# Reading a nanobody interface, swap by swap

The target is a polymerase beta nucleotidyltransferase domain-containing protein from the Terrabacteria group, possibly just one domain of it.

Target sequence: MKNIETIALEVINEYPIKRAAFFGSAARGDMTATSDIDMLVEFLPDTRGILFFSLQIDLEEAFNRTVDLITFDALQHEAKEQFKKNVRQDVRIIYEREN

Starting nanobody: EVQLVESGGGLVQAGGSLRLSCAASGFTISDLNAYWYRQAPGKEREWVAAINDDGEPLYADSVKGRFTISRDNSKNTVYLQMNSLKPEDTAVYYCNVRSHPLGPEKIDYWGQGTQVTVSS

Here is the predicted structure of the unmutated complex.
């Protein structure tokens, strides 16, 4: 049985992703059987918006559960400071493109 | 108060068509992504189609070219047009709508499902 990081990386490798992370219970390793999987991504520049929607679907199919997918950029612009602090507290980077 | 209700299911011969509707009340769907799933007896739920708030659709490979998802925000409704139906499409079809995670509230609403039965 593959762990969630391996599942995520298999999907992410098909997309123009600069970096990706888990947050929330997925980052902490304390997910329940019904937990959503919380993820952050950053696409390479000039990536079409439909690829975000497509990635969300592909991740959900691979995990067989709901994925709450947000971008690092959307998080940076989020007005709710407590939400931003809560997310950043439990971030675990799982992928970062070197080139 | 908050409801998401599927309709349009029924019994149809193979090769036929059905149009499912998913009507929302008590909230507005215009800023939400919408999804159709299906679950056949003894099988796990599977994703069928999705449409984002900009109206861009995505489809599972098993339904591409036969099914069309659409939305009419003025009627607060999502549709699934199902053509060239096959017995393998027999399932309960569920509508789901979801908010962006950064919205003021997390929305993740499901309808009760509508039965589609395709006879050969």
């Amino acid at each position: 049985m593959k762990n969630i990081e391996t599942i995520a990386l298999e999907v992410i490798n098909e997309y123009p992703i600069k970096r990706a992370a888990f947050f929330g219970s997925a980052a902490r390793g304390d997910m329940t059987a019904t937990s959503d999987i919380d993820m952050l991504v950053e696409f390479l520049p000039d990536t079409r918006g439909i690829l975000f929607f497509s990635l969300q679907i592909d991740l959900e199919e691979a995990f067989n559960r709901t994925v709450d997918l947000i971008t690092f950029d959307a998080l940076q612009h989020e007005a709710k400071e407590q939400f931003k602090k809560n997310v950043r507290q439990d971030v675990r980077i799982i992928y970062e493109r070197e080139n | 108060e908050v409801q998401l209700v599927e309709s349009g299911g029924g019994l149809v011969q193979a090769g036929g068509s059905l149009r499912l509707s998913c009507a929302a009340s008590g909230f507005t769907i215009s800023d939400l992504n919408a999804y159709w799933y299906r679950q056949a007896p003894g099988k796990e739920r599977e994703w069928v189609a999705a449409i984002n708030d900009d109206g861009e659709p995505l489809y599972a490979d098993s339904v591409k070219g036969r099914f069309t998802i659409s939305r009419d925000n003025s009627k607060n409704t999502v549709y699934l047009q199902m053509n060239s139906l096959k017995p393998e499409d027999t399932a309960v079809y569920y509508c789901n709508v979801r908010s962006h995670p950064l919205g003021p509230e997390k929305i993740d609403y499901w309808g009760q499902g509508t039965q589609v039965t395709v006879s050969s």

Nothing here is measured: structures and binding outcomes alike are predictions. Numbering runs sequentially along each chain and follows no antibody scheme.

The nanobody starts with CDR1, CDR2 and framework Trp47 against a target helix bearing Ile50, Phe53, Ser54, Ile57 and Glu61. In CDR3, Pro101 and Leu102 cover a neighbouring patch around target Ile70, while Arg98 forms a salt bridge with target Glu60, and Lys106 with target Asp36 and Asp68. Each round is compared with the baseline, the best design so far.

## CDR2 and CDR3

Problem: What follows from Pro57→Ile + Gly103→His, in CDR2 and CDR3 respectively?

Solution: The pair comes out ahead in the prediction and becomes the baseline. Ile57 grazes target Ile50, and His103, like the glycine, only brushes target Lys80. Binder Glu56 gains a hydrogen bond to the backbone of target Ile50, while binder Asn33 eases off target Phe53. Neither swap can take the credit alone.

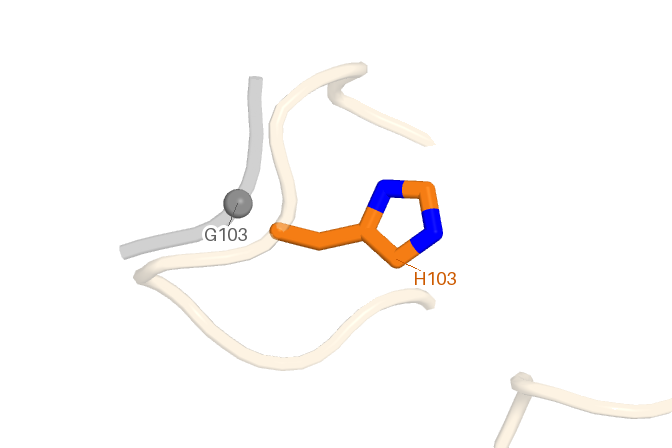
Gly103→His, with no target residue near enough to draw; close-ups show old side chains in gray, new ones in orange and target residues in blue. Only one of the repeated predictions is pictured each time, with dashes for its possible hydrogen bonds; the text goes by what most predictions agree on, which may be fewer bonds.

Problem: Are two positive residues interchangeable in CDR3, as in Lys106→Arg?

Solution: The swap is expected to hurt badly. Lysine pairs with target Asp36 and Asp68, but with arginine no reliable binding arrangement emerges. Its broader tip may fit poorly there.

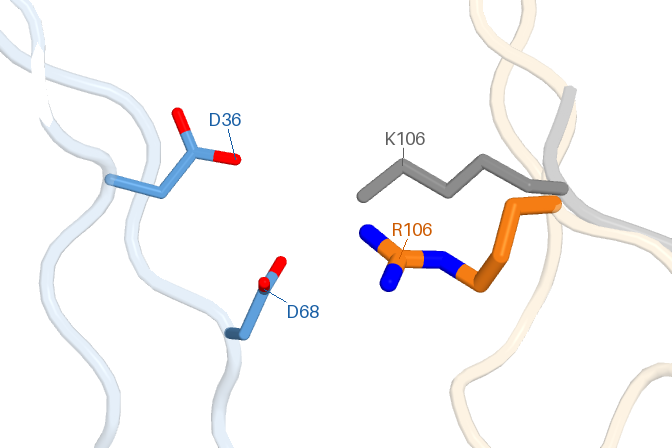
Lys106→Arg, laid onto the earlier pose, with target Asp36 and Asp68.

Problem: What does an aromatic ring do in CDR2, with Glu56→Tyr?

Solution: Predicted affinity is about unchanged, so the baseline stands. Tyrosine gives up the backbone hydrogen bond but rests against target Gly49 and Ile50, and binder Tyr35 gains a hydrogen bond to target Gln56. These changes may cancel.

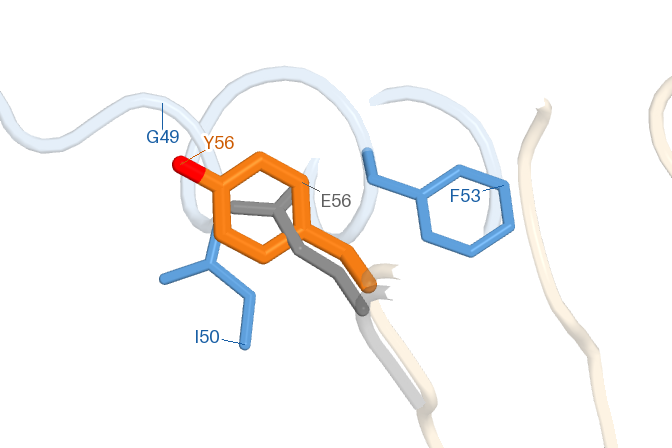
Glu56→Tyr with target Gly49, Ile50 and Phe53.

## The helix face and the base of CDR3

Problem: How does a smaller side chain fare in CDR1, with Tyr35→Val?

Solution: It falls far behind in the prediction. Tyrosine lies against target Phe53 and Ile57, whereas the valine variant has no dependable placement. Valine is probably too short to span the gap.

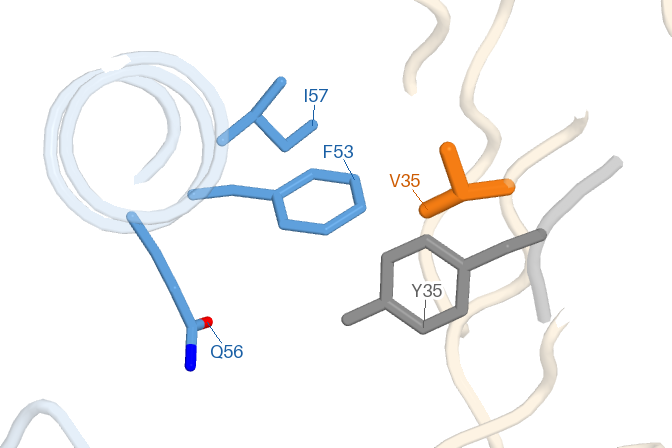
Tyr35→Val with target Phe53, Gln56 and Ile57.

Problem: And trading one hydrophobic residue for another in CDR2, Leu58→Met?

Solution: A steep drop in affinity is expected. Leucine nestles among target Ile50, Phe53, Ser54 and Ile57; with methionine, the pose becomes uncertain. This spot may need leucine's branched shape.

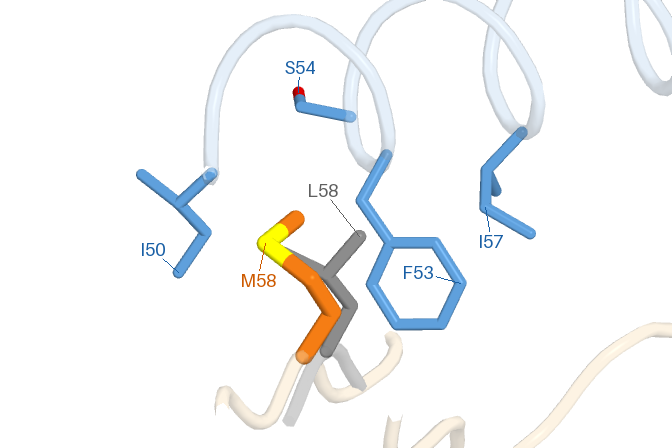
Leu58→Met with target Ile50, Phe53, Ser54 and Ile57.

Problem: What happens when Asp108→Asn removes a charge near the end of CDR3?

Solution: The variant comes out behind in the prediction. Aspartate has no lasting target contact and asparagine merely skims target Thr66, yet binder Lys106 loses its bridge to target Asp36. Asp108 may help position the loop.

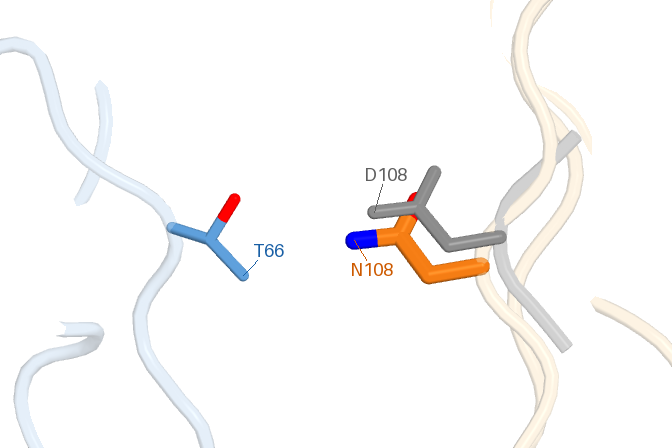
Asp108→Asn with target Thr66.

Problem: What comes of Asn52→His in CDR2?

Solution: It is expected to reduce affinity sharply. Asparagine sits against target Phe53, and histidine yields no trustworthy complex, perhaps because its ring crowds that phenylalanine.

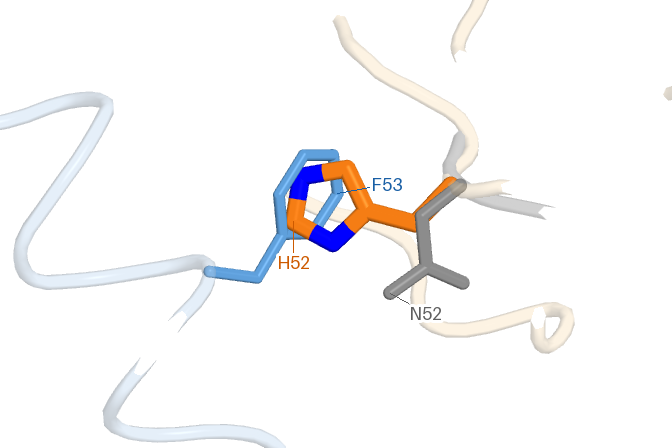
Asn52→His, laid onto the earlier pose, with target Phe53.

Problem: How about added bulk in CDR1 and CDR2, Asn33→Tyr + Ile51→Trp?

Solution: Together they are expected to hurt. Tyr33 presses on target Phe53, which asparagine only brushes, while position 51 stays marginal. The contacts do not explain the loss, and either swap could be responsible.

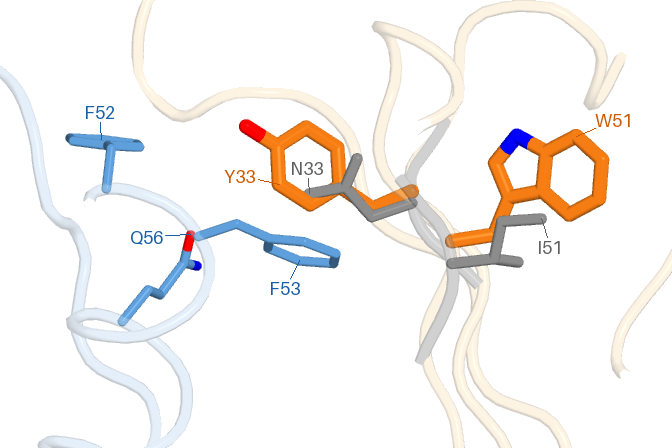
Asn33→Tyr + Ile51→Trp with target Phe52, Phe53 and Gln56.

Problem: What does a positive charge do in CDR1, with Tyr35→Arg?

Solution: It is expected to enhance affinity, and joins the baseline. Arginine gives up target Phe53 but keeps target Ile57 and adds a salt bridge to target Glu60. A long, partly hydrophobic stem with a charged tip seems to suit this pair of neighbours. Binder Leu102 also picks up target Ala79.

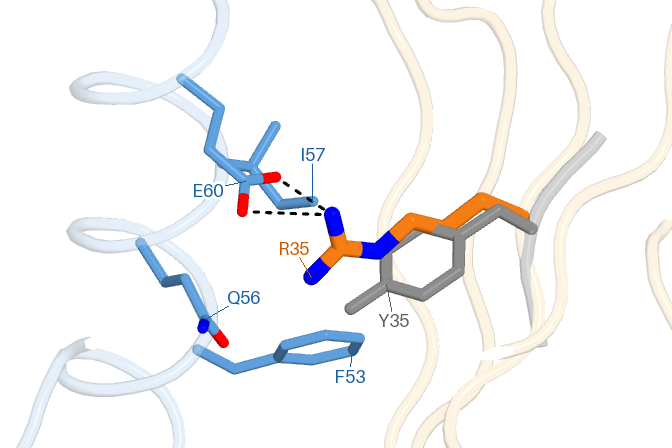
Tyr35→Arg with target Phe53, Gln56, Ile57 and Glu60.

## The CDR3 loop

Problem: Where does Leu102→Ile + Lys106→Asn leave the design?

Solution: It lands behind the baseline in the prediction. Isoleucine keeps leucine's contacts with target Ile70, Ala74, Ala79 and Phe83, but asparagine loses the bridge to target Asp36. That loss is a plausible cause, though the swaps are not separated.

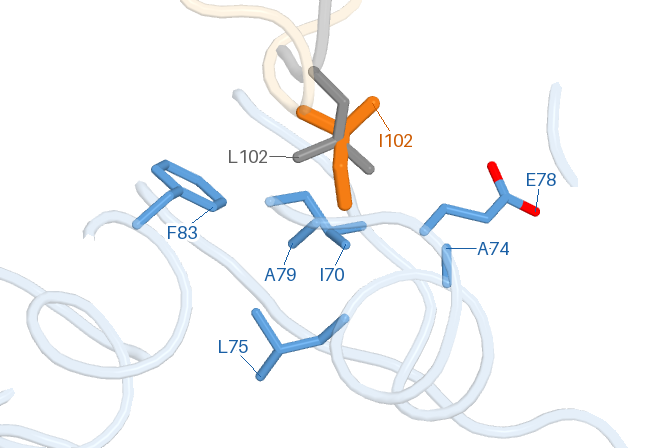
Leu102→Ile with target Ile70, Ala74, Ala79 and Phe83.

Problem: What about a ring at the same spot, Leu102→Tyr?

Solution: Affinity is expected to fall. Tyrosine retains target Ile70 and Phe83 but loses Ala74 and Ala79, suggesting that a flat ring fits this hydrophobic patch less snugly than leucine.

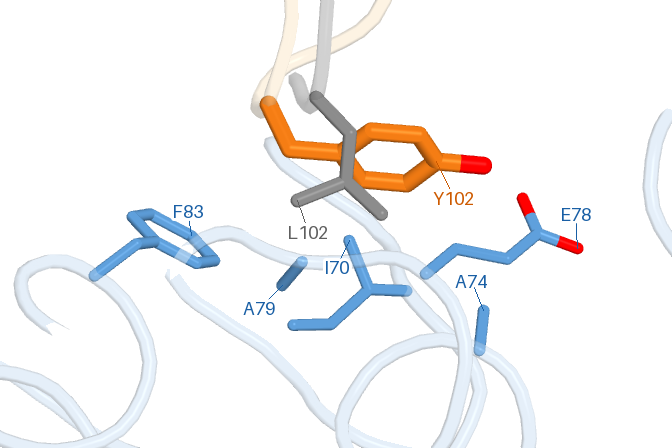
Leu102→Tyr with target Ile70, Ala74, Ala79 and Phe83.

## Along the target helix

Problem: Does length matter in CDR2, with Glu56→Asp?

Solution: The prediction is essentially level, and glutamate stays. Aspartate still leans on target Ile50 but lacks the backbone hydrogen bond. As with tyrosine, that bond appears dispensable.

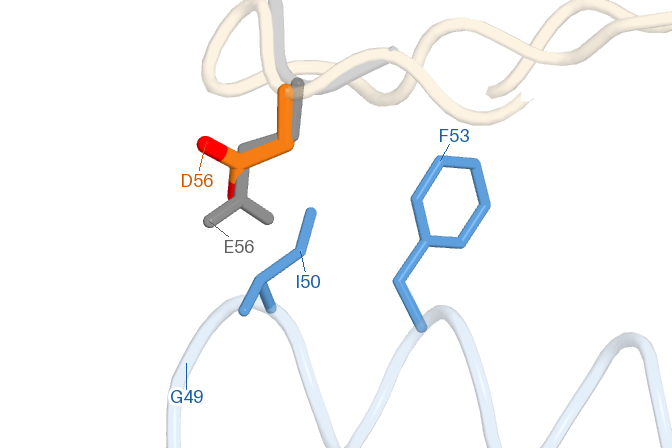
Glu56→Asp with target Gly49, Ile50 and Phe53.

Problem: What results from Glu56→Ile + Arg98→His, in CDR2 and CDR3?

Solution: The combination is expected to reduce affinity. Ile56 trades the hydrogen bond for contact with target Phe53. His98 loses arginine's bridge to target Glu60 and its firm contact with target Thr66, and binder Asp108 ends up near the like-charged target Asp36. Since position 56 tolerates other swaps, suspicion falls on His98, without proof.

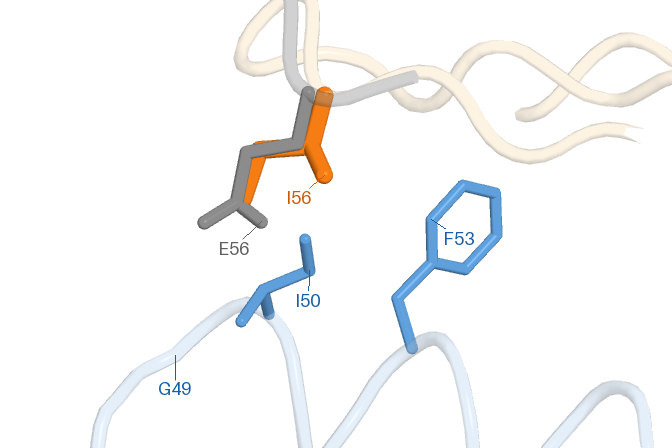
Glu56→Ile with target Gly49, Ile50 and Phe53.

Problem: How does Arg35→Leu play out in CDR1?

Solution: Leucine comes out far behind in the prediction. It still meets target Ile57, but the bridge to target Glu60 disappears, and binder Leu102 slips off target Ala79. Leucine, like valine, may lack the reach and polar tip that arginine and tyrosine offer.

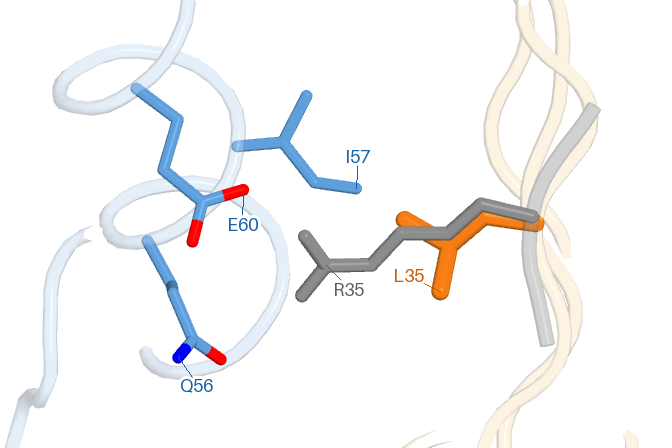
Arg35→Leu with target Gln56, Ile57 and Glu60.

Problem: What does trimming CDR2 with Ile57→Ala do?

Solution: It is expected to help, and is carried forward. Either side chain only grazes target Ile50, so the effect is probably indirect, perhaps through the loop settling differently. Binder Asn33 now rests on target Phe53 and binder Ala50 on target Ile57, although binder Glu56 loses its backbone hydrogen bond.

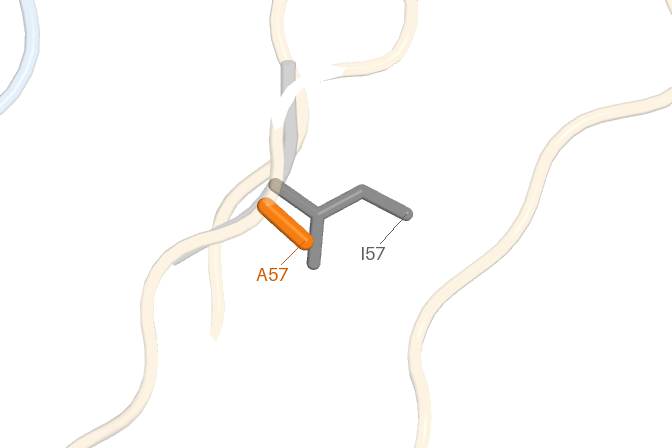
Ile57→Ala, with no target residue near enough to draw.

Problem: On this baseline, what about the reversal Arg35→Tyr?

Solution: The prediction puts tyrosine behind. It regains target Phe53 but forfeits the bridge to target Glu60, while binder Ala50, Arg98 and Leu102 all lose some packing. Charge pairing again seems worth more here than the ring.

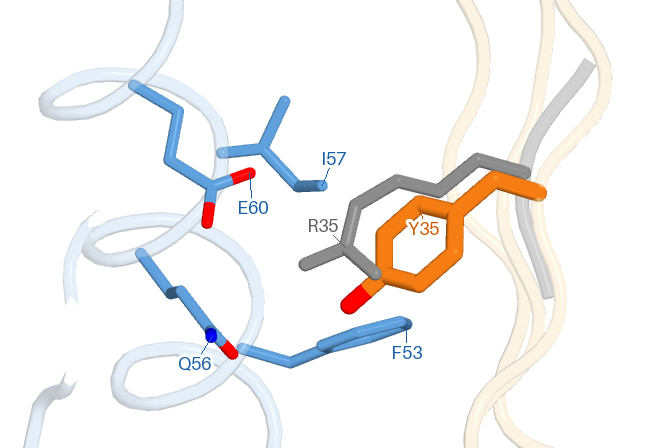
Arg35→Tyr with target Phe53, Gln56, Ile57 and Glu60.

Problem: What if CDR2 takes on positive charge, Glu56→Arg + Leu58→Lys?

Solution: A large loss of affinity is expected. The original residues lie against target Ile50, with leucine also covering target Phe53 and Ser54; the variant finds no convincing pose. Charge may suit this largely hydrophobic surface poorly, and methionine already shows position 58 to be sensitive, but neither swap is isolated.

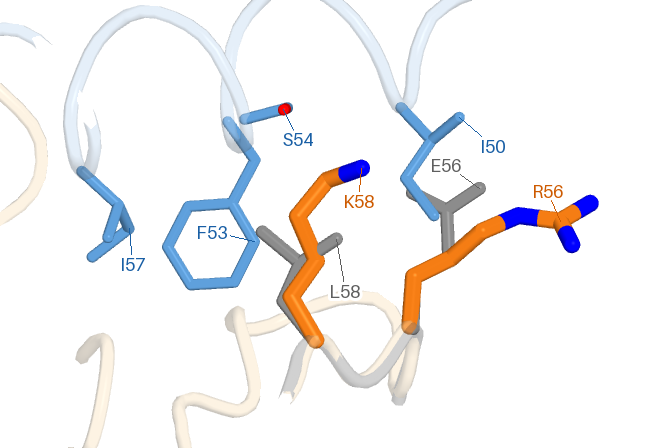
Glu56→Arg + Leu58→Lys, laid onto the earlier pose, with target Ile50, Phe53, Ser54 and Ile57.

## The base of CDR3

Problem: What does a constrained backbone do, with Asp108→Pro?

Solution: This swap is expected to hurt severely. Aspartate only skims target Thr66, and proline makes no lasting contact. Yet binder Arg98 leaves target Thr66, and binder Lys106 again loses target Asp36. As with asparagine, the loop may miss the aspartate's support, and proline may distort it further.

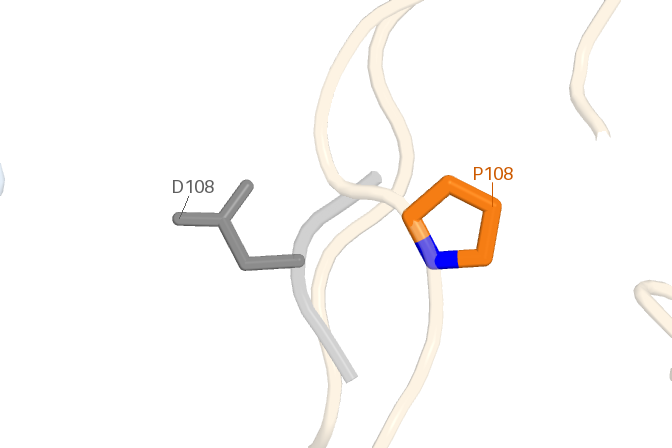
Asp108→Pro, with the old binder laid onto the new pose and no target residue near enough to draw.

## What this target wants

The best design carries Tyr35→Arg + Pro57→Ala + Gly103→His. It comes out far ahead of the start in the prediction, with a confidently modelled interface.

Final nanobody: EVQLVESGGGLVQAGGSLRLSCAASGFTISDLNARWYRQAPGKEREWVAAINDDGEALYADSVKGRFTISRDNSKNTVYLQMNSLKPEDTAVYYCNVRSHPLHPEKIDYWGQGTQVTVSS

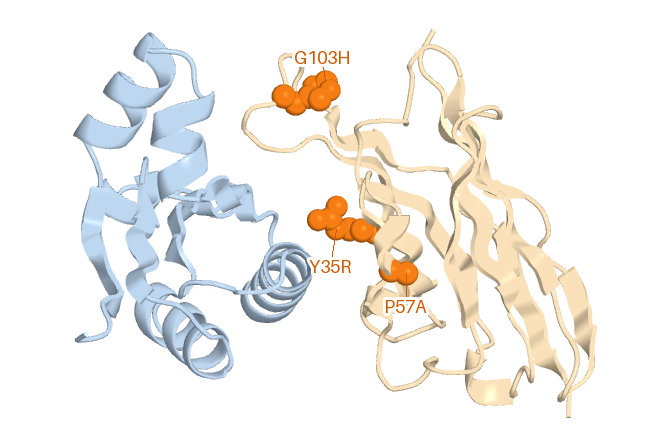
The final complex, with the target pale blue, the binder pale orange and side chains that differ from the start as orange spheres.

The predictions favor a close fit to hydrophobic surfaces, flanked by positive charges. Binder Leu58 and compact Asn52 suit the surface around target Phe53, alongside Asn33, Ala50 and Trp47 on the same helix, while Leu102 and Pro101 cover the patch at target Ile70. Binder Arg35 and Arg98 pair with target Glu60, and Lys106 with target Asp36, apparently supported by binder Asp108.

At the binder's edge, position 56 accepts glutamate, aspartate or tyrosine, and position 57 prefers alanine to isoleucine. The predictions argue against valine or leucine at 35, histidine at 52, methionine at 58, tyrosine at 102, arginine at 106, and asparagine or proline at 108. Even a swap that keeps charge or hydrophobicity can carry a large predicted cost.